# Nanobody substitutions against an ArsR-type helix-turn-helix protein

Target, an HTH arsR-type domain-containing protein from Nitrososphaera: MKGTLDSITASSKWIEQTLSSKVRIRILVFLAANRGRAFSRYKISSATNVSAKEVSKHMKILVEAKLVKTVSGGVMLYSFDEGELALLFAEFLRRCVS

Starting binder, a 119-residue nanobody: QVQLAETGGGLVQPGGARTLSCAASESIRRMLVMGWYRQAPGKPRELVAEILHSGLTKYGDSLKGRFTISRDNAANTVNLQMNNLAPEDTALYYCNANEGVFPDQGQYWGQGTQVTVSS

The predicted pose of the binder on its target:
């Protein structure tokens, strides 16, 4: 039991670091709700009422967490990730809203 | 833009089995959920089975474990194995796919395939 609890506690640090900000969650949900579309930090800023500077900080965290991906082009764009972790998160959100 | 095409319908004797297949015109990897619905004459459309990208499944309450949904990402299909069919299973079966977190976003329907179980 103790060894299992320690493992759970260590794993929860990723969750706490990634999902501890209401603002970051709001941005993440906006991107998840618009899966398949890509947005500049300025469009994310206006859609979520978060400054573009703060959006950039949250995007770094979310990209490192593999919940958001960058889309190449002349301008940096962000989209909800298509990897397994991101899809599991989207599945969870779908269950929450249904 | 995504087109879904159902195959495998037809006439089946009671107690029989049938596999329905749904082929998608684009990769099903981007679909958050795919599934099968059915509609008997004069009844509302009802859930038969759905499968999430993760492989997690959900079935309609009235099916009593007789149906199995699976997805084949390589073949780009979602299949419904139906066993021990009864006249109550007679319906138009529709493939459904959804790429959105909200159920009404990015939803696609096939034309349907008729399954008829003789009495």
């Amino acid at each position: 039991m103790k060894g299992t609890l320690d493992s759970i506690t260590a794993s929860s640090k990723w969750i706490e670091q990634t999902l501890s900000s209401k603002v970051r969650i709001r941005i993440l949900v906006f991107l998840a709700a618009n899966r398949g579309r890509a947005f500049s930090r300025y469009k994310i800023s206006s859609a979520t009422n978060v400054s573009a500077k703060e959006v950039s900080k949250h995007m770094k965290i979310l990209v490192e967490a593999k919940l958001v991906k960058t889309v190449s082009g002349g301008v940096m764009l962000y989209s909800f990730d298509e990897g397994e972790l991101a899809l599991l998160f989207a599945e969870f959100l779908r269950r929450c809203v249904s | 833009q995504v087109q879904l095409a159902e195959t495998g319908g037809g006439l089946v004797q009671p107690g029989g089995a049938r596999t329905l297949s749904c082929a998608a015109s684009e990769s099903i990897r981007r679909m958050l959920v795919m599934g099968w619905y059915r509609q008997a004459p004069g009844k509302p459309r009802e859930l038969v089975a759905e499968i999430l990208h993760s492989g997690l499944t959900k079935y309609g309450d009235s099916l009593k474990g007789r149906f199995t949904i699976s997805r084949d990402n390589a073949a780009n299909t979602v299949n419904l194995q139906m066993n021990n069919l009864a006249p109550e299973d007679t319906a138009l079966y529709y493939c459904n796919a959804n790429e959105g977190v909200f159920p009404d976003q990015g939803q696609y329907w096939g034309q349907g395939t008729q399954v008829t179980v003789s009495s």

The target site is mostly helical. Val29, Ala32, Ala33, Leu87, Leu88, Ala90 and Leu93 offer nonpolar surface beside the charged Glu84, Glu91 and Arg94, while loops contribute Arg35, Gly36, Glu82 and Val97. Numbering is sequential along each chain and follows no antibody scheme.

Every structure and binding effect here is computed, not measured. Each mutant is compared with the template, the best design so far. The first template is the starting nanobody, which has no reliable modelled placement on the target.

## Glu99Pro

Glu99Pro ranks level with the template. Removing a charge and stiffening the CDR3 backbone leaves the nanobody still without a defined binding mode.

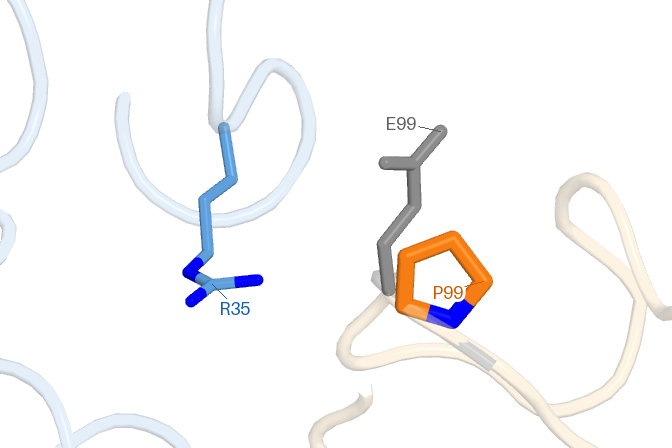
Glu99Pro near target Arg35, with the old side chain gray, the new one orange and target residues blue. The close-ups each come from a single predicted structure, whose polar contacts are dashed; the description keeps to bonds found in a majority of the models.

## His53Tyr

His53Tyr is predicted to strengthen binding greatly and becomes the template. The nanobody now settles on the target, with Tyr53 in CDR2 lying against target Glu84, Leu87 and Leu88 and its backbone hydrogen-bonding to Glu91. The larger ring plausibly anchors the loop by covering the leucines.

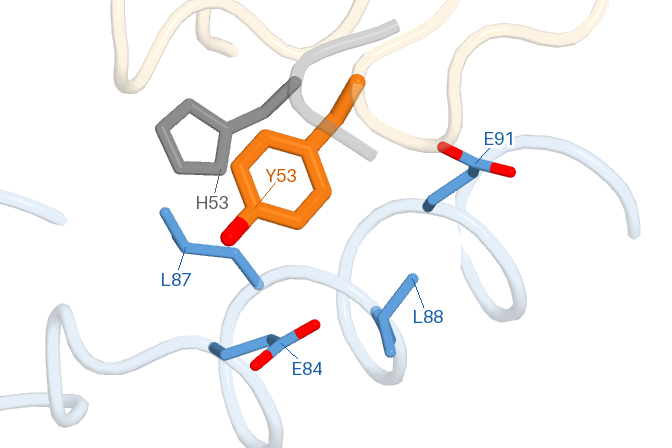
His53Tyr with target Glu84, Leu87, Leu88 and Glu91.

## Val101Ile

Val101Ile leaves the ranking about unchanged and is not kept. Valine at this CDR3 position already touches target Ala32, Ala90 and Leu93. Isoleucine also reaches Ala33 and Arg94, to no evident benefit.

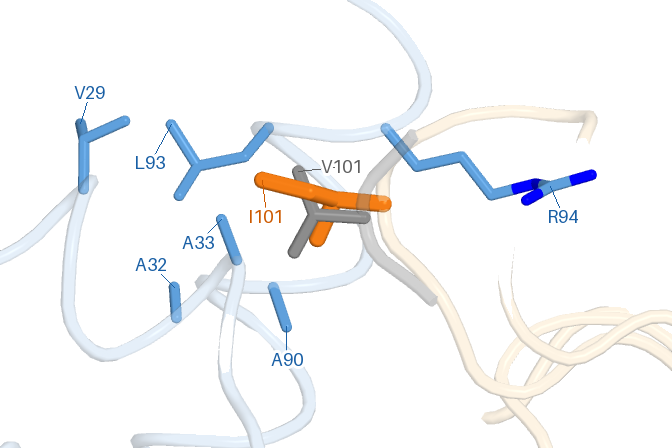
Val101Ile with target Ala32, Ala33, Ala90, Leu93 and Arg94.

## Phe102Tyr

Phe102Tyr is expected to neither help nor hurt. Either CDR3 ring rests on target Ala33 and Val97, and the hydroxyl finds no partner. Binder Val101 gains contact with Ala33, but the template stands.

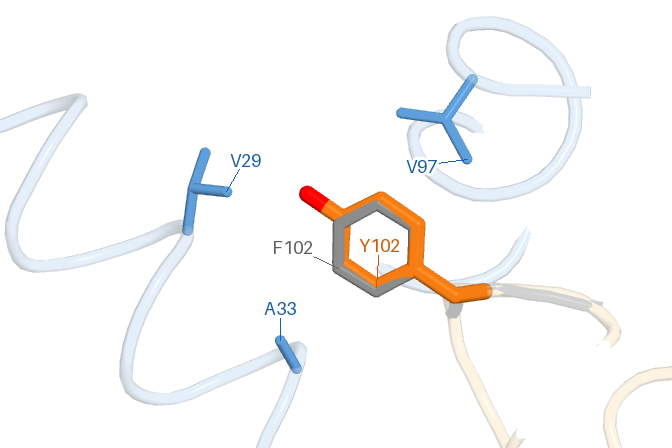
Phe102Tyr with target Val29, Ala33 and Val97.

## Leu52Lys

Leu52Lys ranks higher and is carried forward. Both CDR2 side chains lie against target Glu91, and a positive charge may suit that acidic neighbor better, although no salt bridge appears. Binder Arg29 also gains a hydrogen bond to the backbone of target Glu82.

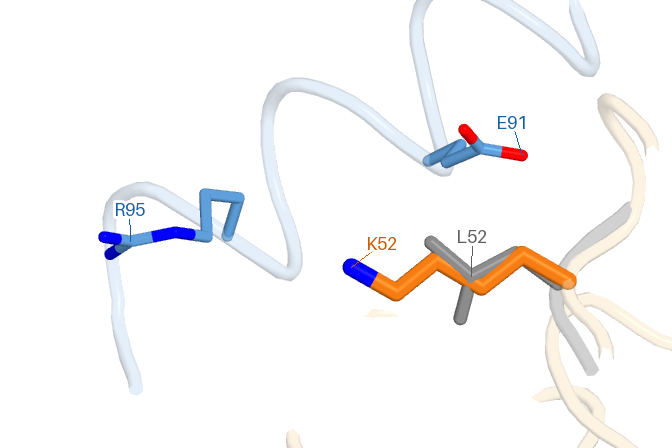
Leu52Lys with target Glu91 and Arg95.

## Val101Ile with Lys52 in place

Val101Ile again ranks alongside the template and is set aside. Isoleucine adds target Ala33 and Arg94 as before. Binder Gln105 hydrogen-bonds to the Ala33 backbone, while binder Pro103 loses touch with Arg94.

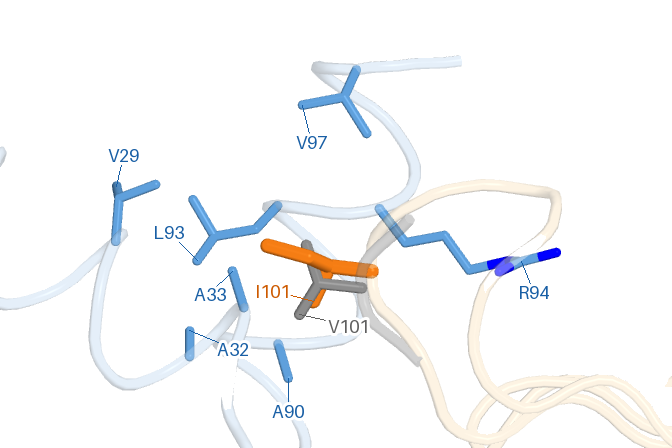
Val101Ile with target Ala32, Ala33, Ala90, Leu93 and Arg94.

## Arg30Ile + Ser54Tyr + Asn98Thr + Gly100Glu

This mutant is expected to be a far weaker binder, and it has no dependable placement. In the template, Arg30 in CDR1 forms a salt bridge with target Glu82, Ser54 hydrogen-bonds to Glu91, and Asn98 and the Gly100 backbone hydrogen-bond to Arg94. With all these polar positions changed together, no single cause can be assigned.

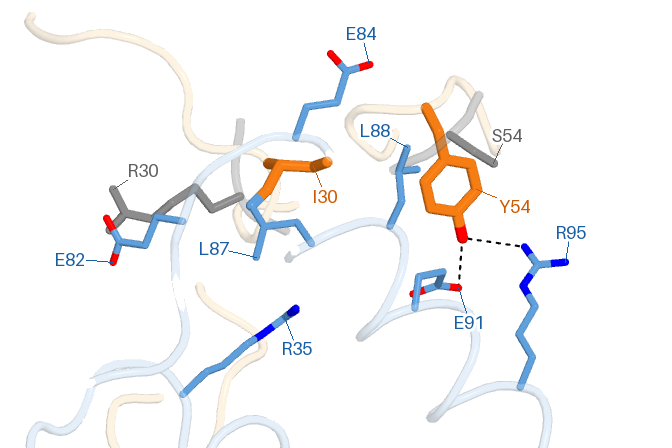
Ser54Tyr and Arg30Ile with target Arg35, Glu82, Leu87 and Glu91.

## Arg30His + Leu32Glu + Ser54Lys + Leu56Asn

These substitutions rank much lower, again without a settled complex. Binder Leu32 normally lies on target Ala90 and Arg94, where a carboxylate may be costly to bury. The Arg30 and Ser54 side chains also go, so the blame cannot be divided. Leu56 only grazes target Glu91 in the template.

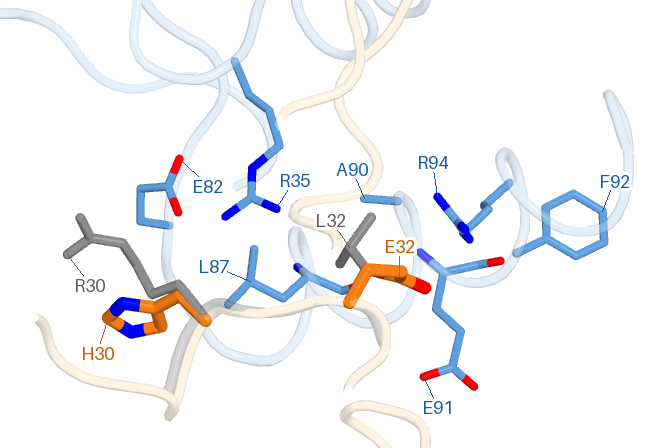
Arg30His and Leu32Glu, overlaid on the template's pose, with target Glu82, Leu87, Ala90 and Arg94.

## Arg30Glu + Leu32Gln + Ser54Tyr + Phe102Asn

The combination is predicted to weaken binding sharply, leaving no credible binding mode. Glu30 would face target Glu82 with the same charge, and Tyr54 would replace a small hydrogen-bonding partner of Glu91. Gln32 and Asn102 would bring amides to the nonpolar Ala90, Ala33 and Val97. Any of these could contribute.

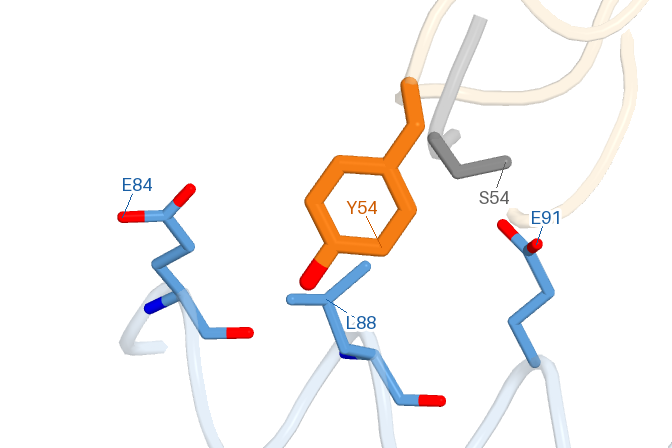
Ser54Tyr, overlaid on the template's pose, with target Glu84, Leu88 and Glu91.

## Arg29Phe + Arg30Asn + Tyr53Gly + Gly100Asp

This set is expected to hurt badly, and the nanobody's position becomes uncertain. It removes both CDR1 arginines that engage target Glu82, deletes the ring covering Leu87 and Leu88, and adds an acid beside Arg94. The effects cannot be separated here.

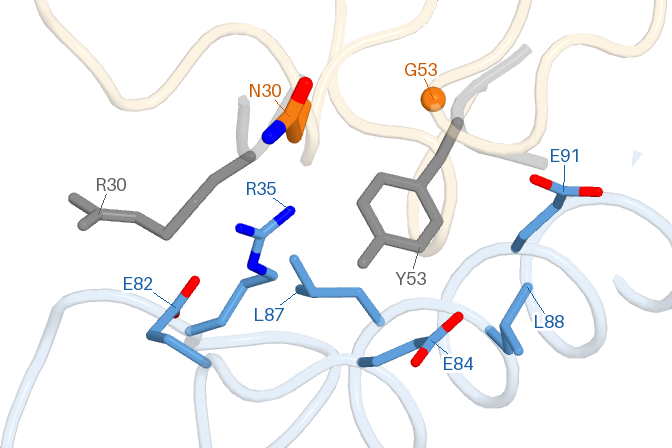
Tyr53Gly and Arg30Asn, overlaid on the template's pose, with target Glu82, Glu84, Leu87 and Leu88.

## Tyr53Gly

Tyr53Gly alone ranks far lower. The backbone hydrogen bond to target Glu91 survives, but the packing on Glu84, Leu87 and Leu88 disappears, suggesting that the ring supplies this position's value. Binder Arg29 and Lys52 also lose their contacts, and a new one between binder Leu32 and target Arg35 does not compensate.

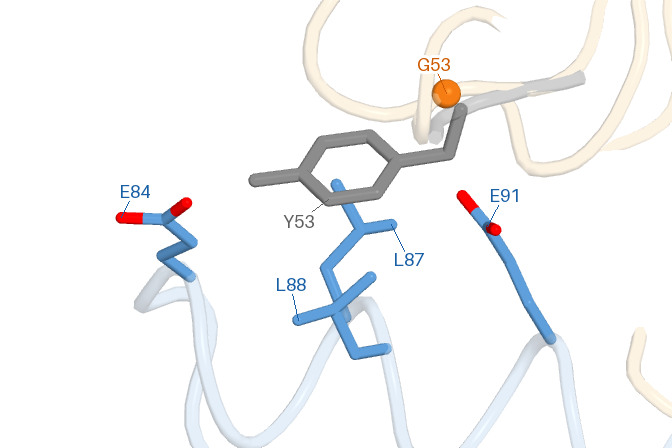
Tyr53Gly with target Glu84, Leu87, Leu88 and Glu91.

## Leu32Tyr

Leu32Tyr is expected to be a much weaker binder, with no trustworthy placement. The space against target Ala90 and Arg94 accommodates this CDR1 leucine but is probably too tight for a rigid phenol ring.

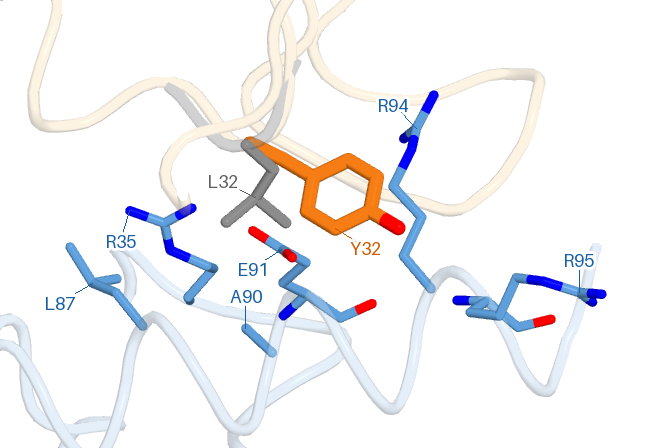
Leu32Tyr, overlaid on the template's pose, with target Ala90, Glu91 and Arg94.

## Phe102Tyr with Lys52 in place

Phe102Tyr once more makes no real difference to the ranking. The ring still sits on target Ala33 and Val97, and Phe102 stays.

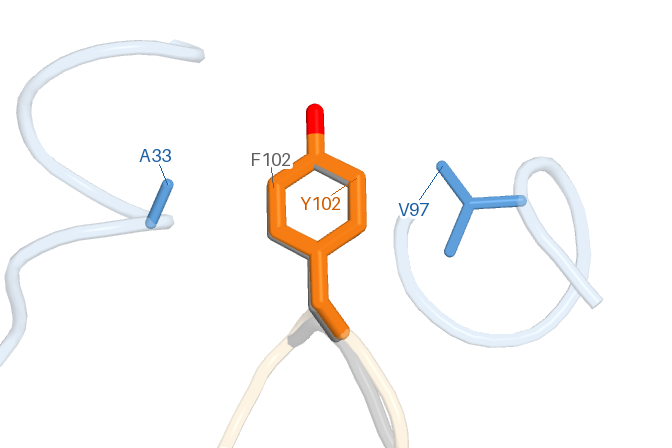
Phe102Tyr with target Ala33 and Val97.

## Asn98Ser

Asn98Ser ranks about even and is not adopted. Serine keeps the CDR3 hydrogen bond to target Arg94 but gives up the packing, which appears dispensable. Binder Pro103 trades contact with target Arg94 for target Ser98.

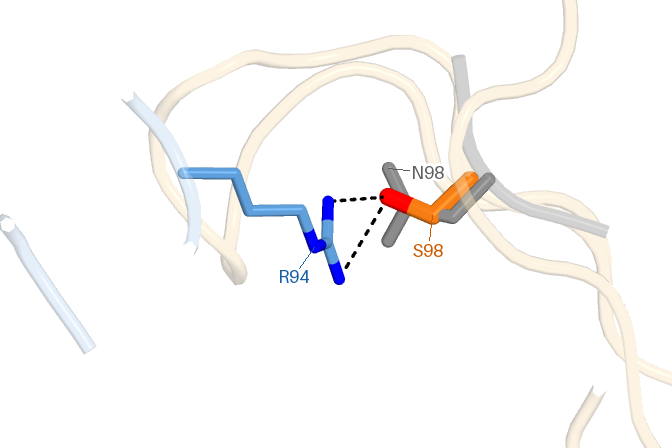
Asn98Ser with target Arg94.

## Arg30Lys

Predicted binding holds steady with Arg30Lys, so the template remains. Lysine preserves the salt bridge to target Glu82, the packing on Glu82 and Leu87, and the backbone hydrogen bond to Arg35. A close approach of like charges at Arg35 is relieved, but another arises between binder Lys52 and target Arg95.

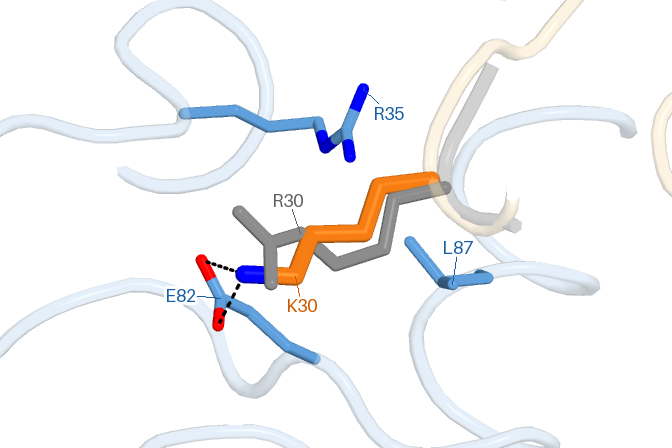
Arg30Lys with target Arg35, Glu82 and Leu87.

## Tyr53His

Tyr53His ranks close to the template, which keeps its tyrosine. Histidine covers the same target Glu84, Leu87 and Leu88, retains the backbone bond to Glu91 and adds a hydrogen bond to Glu84. This mutant differs from the unplaced starting nanobody only by Lys52, so lysine seems to make the smaller ring sufficient.

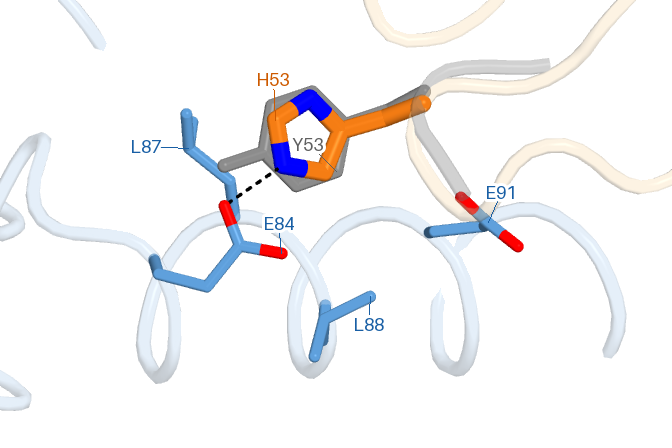
Tyr53His with target Glu84, Leu87, Leu88 and Glu91.

## Val101Arg

Val101Arg is predicted to weaken binding severely, and the complex is no longer well defined. The patch of target Ala32, Ala90 and Leu93 accepts valine or isoleucine, but a long, charged side chain there probably costs both space and solvation.

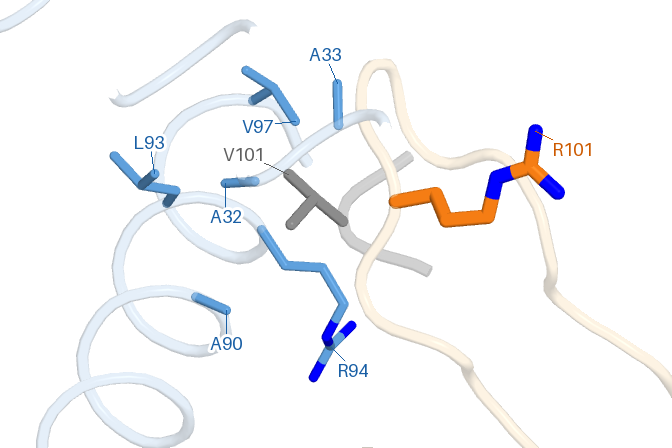
Val101Arg with target Ala32, Ala90, Leu93 and Arg94.

## Glu99Arg + Gly100Asn + Val101Ile + Gln107Asn

This CDR3 mutant ranks higher and becomes the template. Positions 99 and 100 keep their backbone hydrogen bonds to target Arg35 and Arg94, respectively. Ile101 extends to Ala33 and Arg94, as it did when neutral on its own, and position 107 makes no lasting contact before or after. Arg99 brings a like charge near Arg35, and binder Arg29 loses its bond to target Glu82. The contacts do not explain the gain, and no single substitution can be credited.

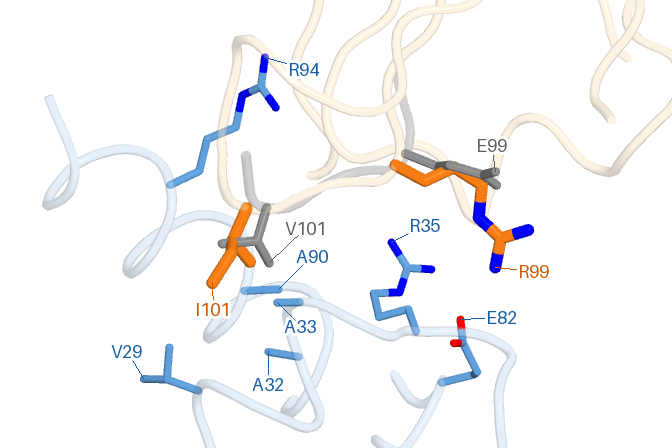
Val101Ile and Glu99Arg with target Ala32, Ala33, Arg35, Ala90 and Arg94.

## The resulting design

The best design combines Leu52Lys + His53Tyr + Glu99Arg + Gly100Asn + Val101Ile + Gln107Asn. It ranks far above the starting nanobody and has a confidently predicted interface.

Final sequence: QVQLAETGGGLVQPGGARTLSCAASESIRRMLVMGWYRQAPGKPRELVAEIKYSGLTKYGDSLKGRFTISRDNAANTVNLQMNNLAPEDTALYYCNANRNIFPDQGNYWGQGTQVTVSS

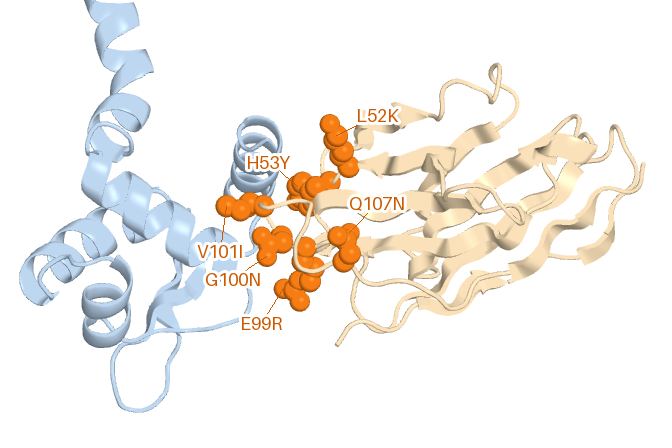
The final complex, with the target pale blue, the binder pale orange and side chains that differ from the start as orange spheres.

## What this target wants

The predictions favor nonpolar side chains of suitable size on the target's helices. Binder position 53 needs a ring over target Leu87 and Leu88: tyrosine, or histidine when Lys52 is present. Position 101 suits valine or isoleucine against Ala32, Ala90 and Leu93. Position 32 suits leucine against Ala90 and Arg94, and position 102 takes phenylalanine or tyrosine on Ala33 and Val97.

Around these contacts, the models favor Lys52 beside target Glu91 and a small polar residue, asparagine or serine, at 98 to hydrogen-bond with Arg94. Ser54 bonds to Glu91 and is worth keeping, though it is never changed alone. Arginine and lysine serve equally at 30, but the final interface retains only that residue's backbone bond to Arg35, so the Glu82 salt bridge may be optional. The backbones at 99 and 100 also hold Arg35 and Arg94.

The clearest predicted liabilities are glycine at 53, tyrosine at 32 and arginine at 101. Every mutant that changes several contacts across different CDRs at once also ranks far lower.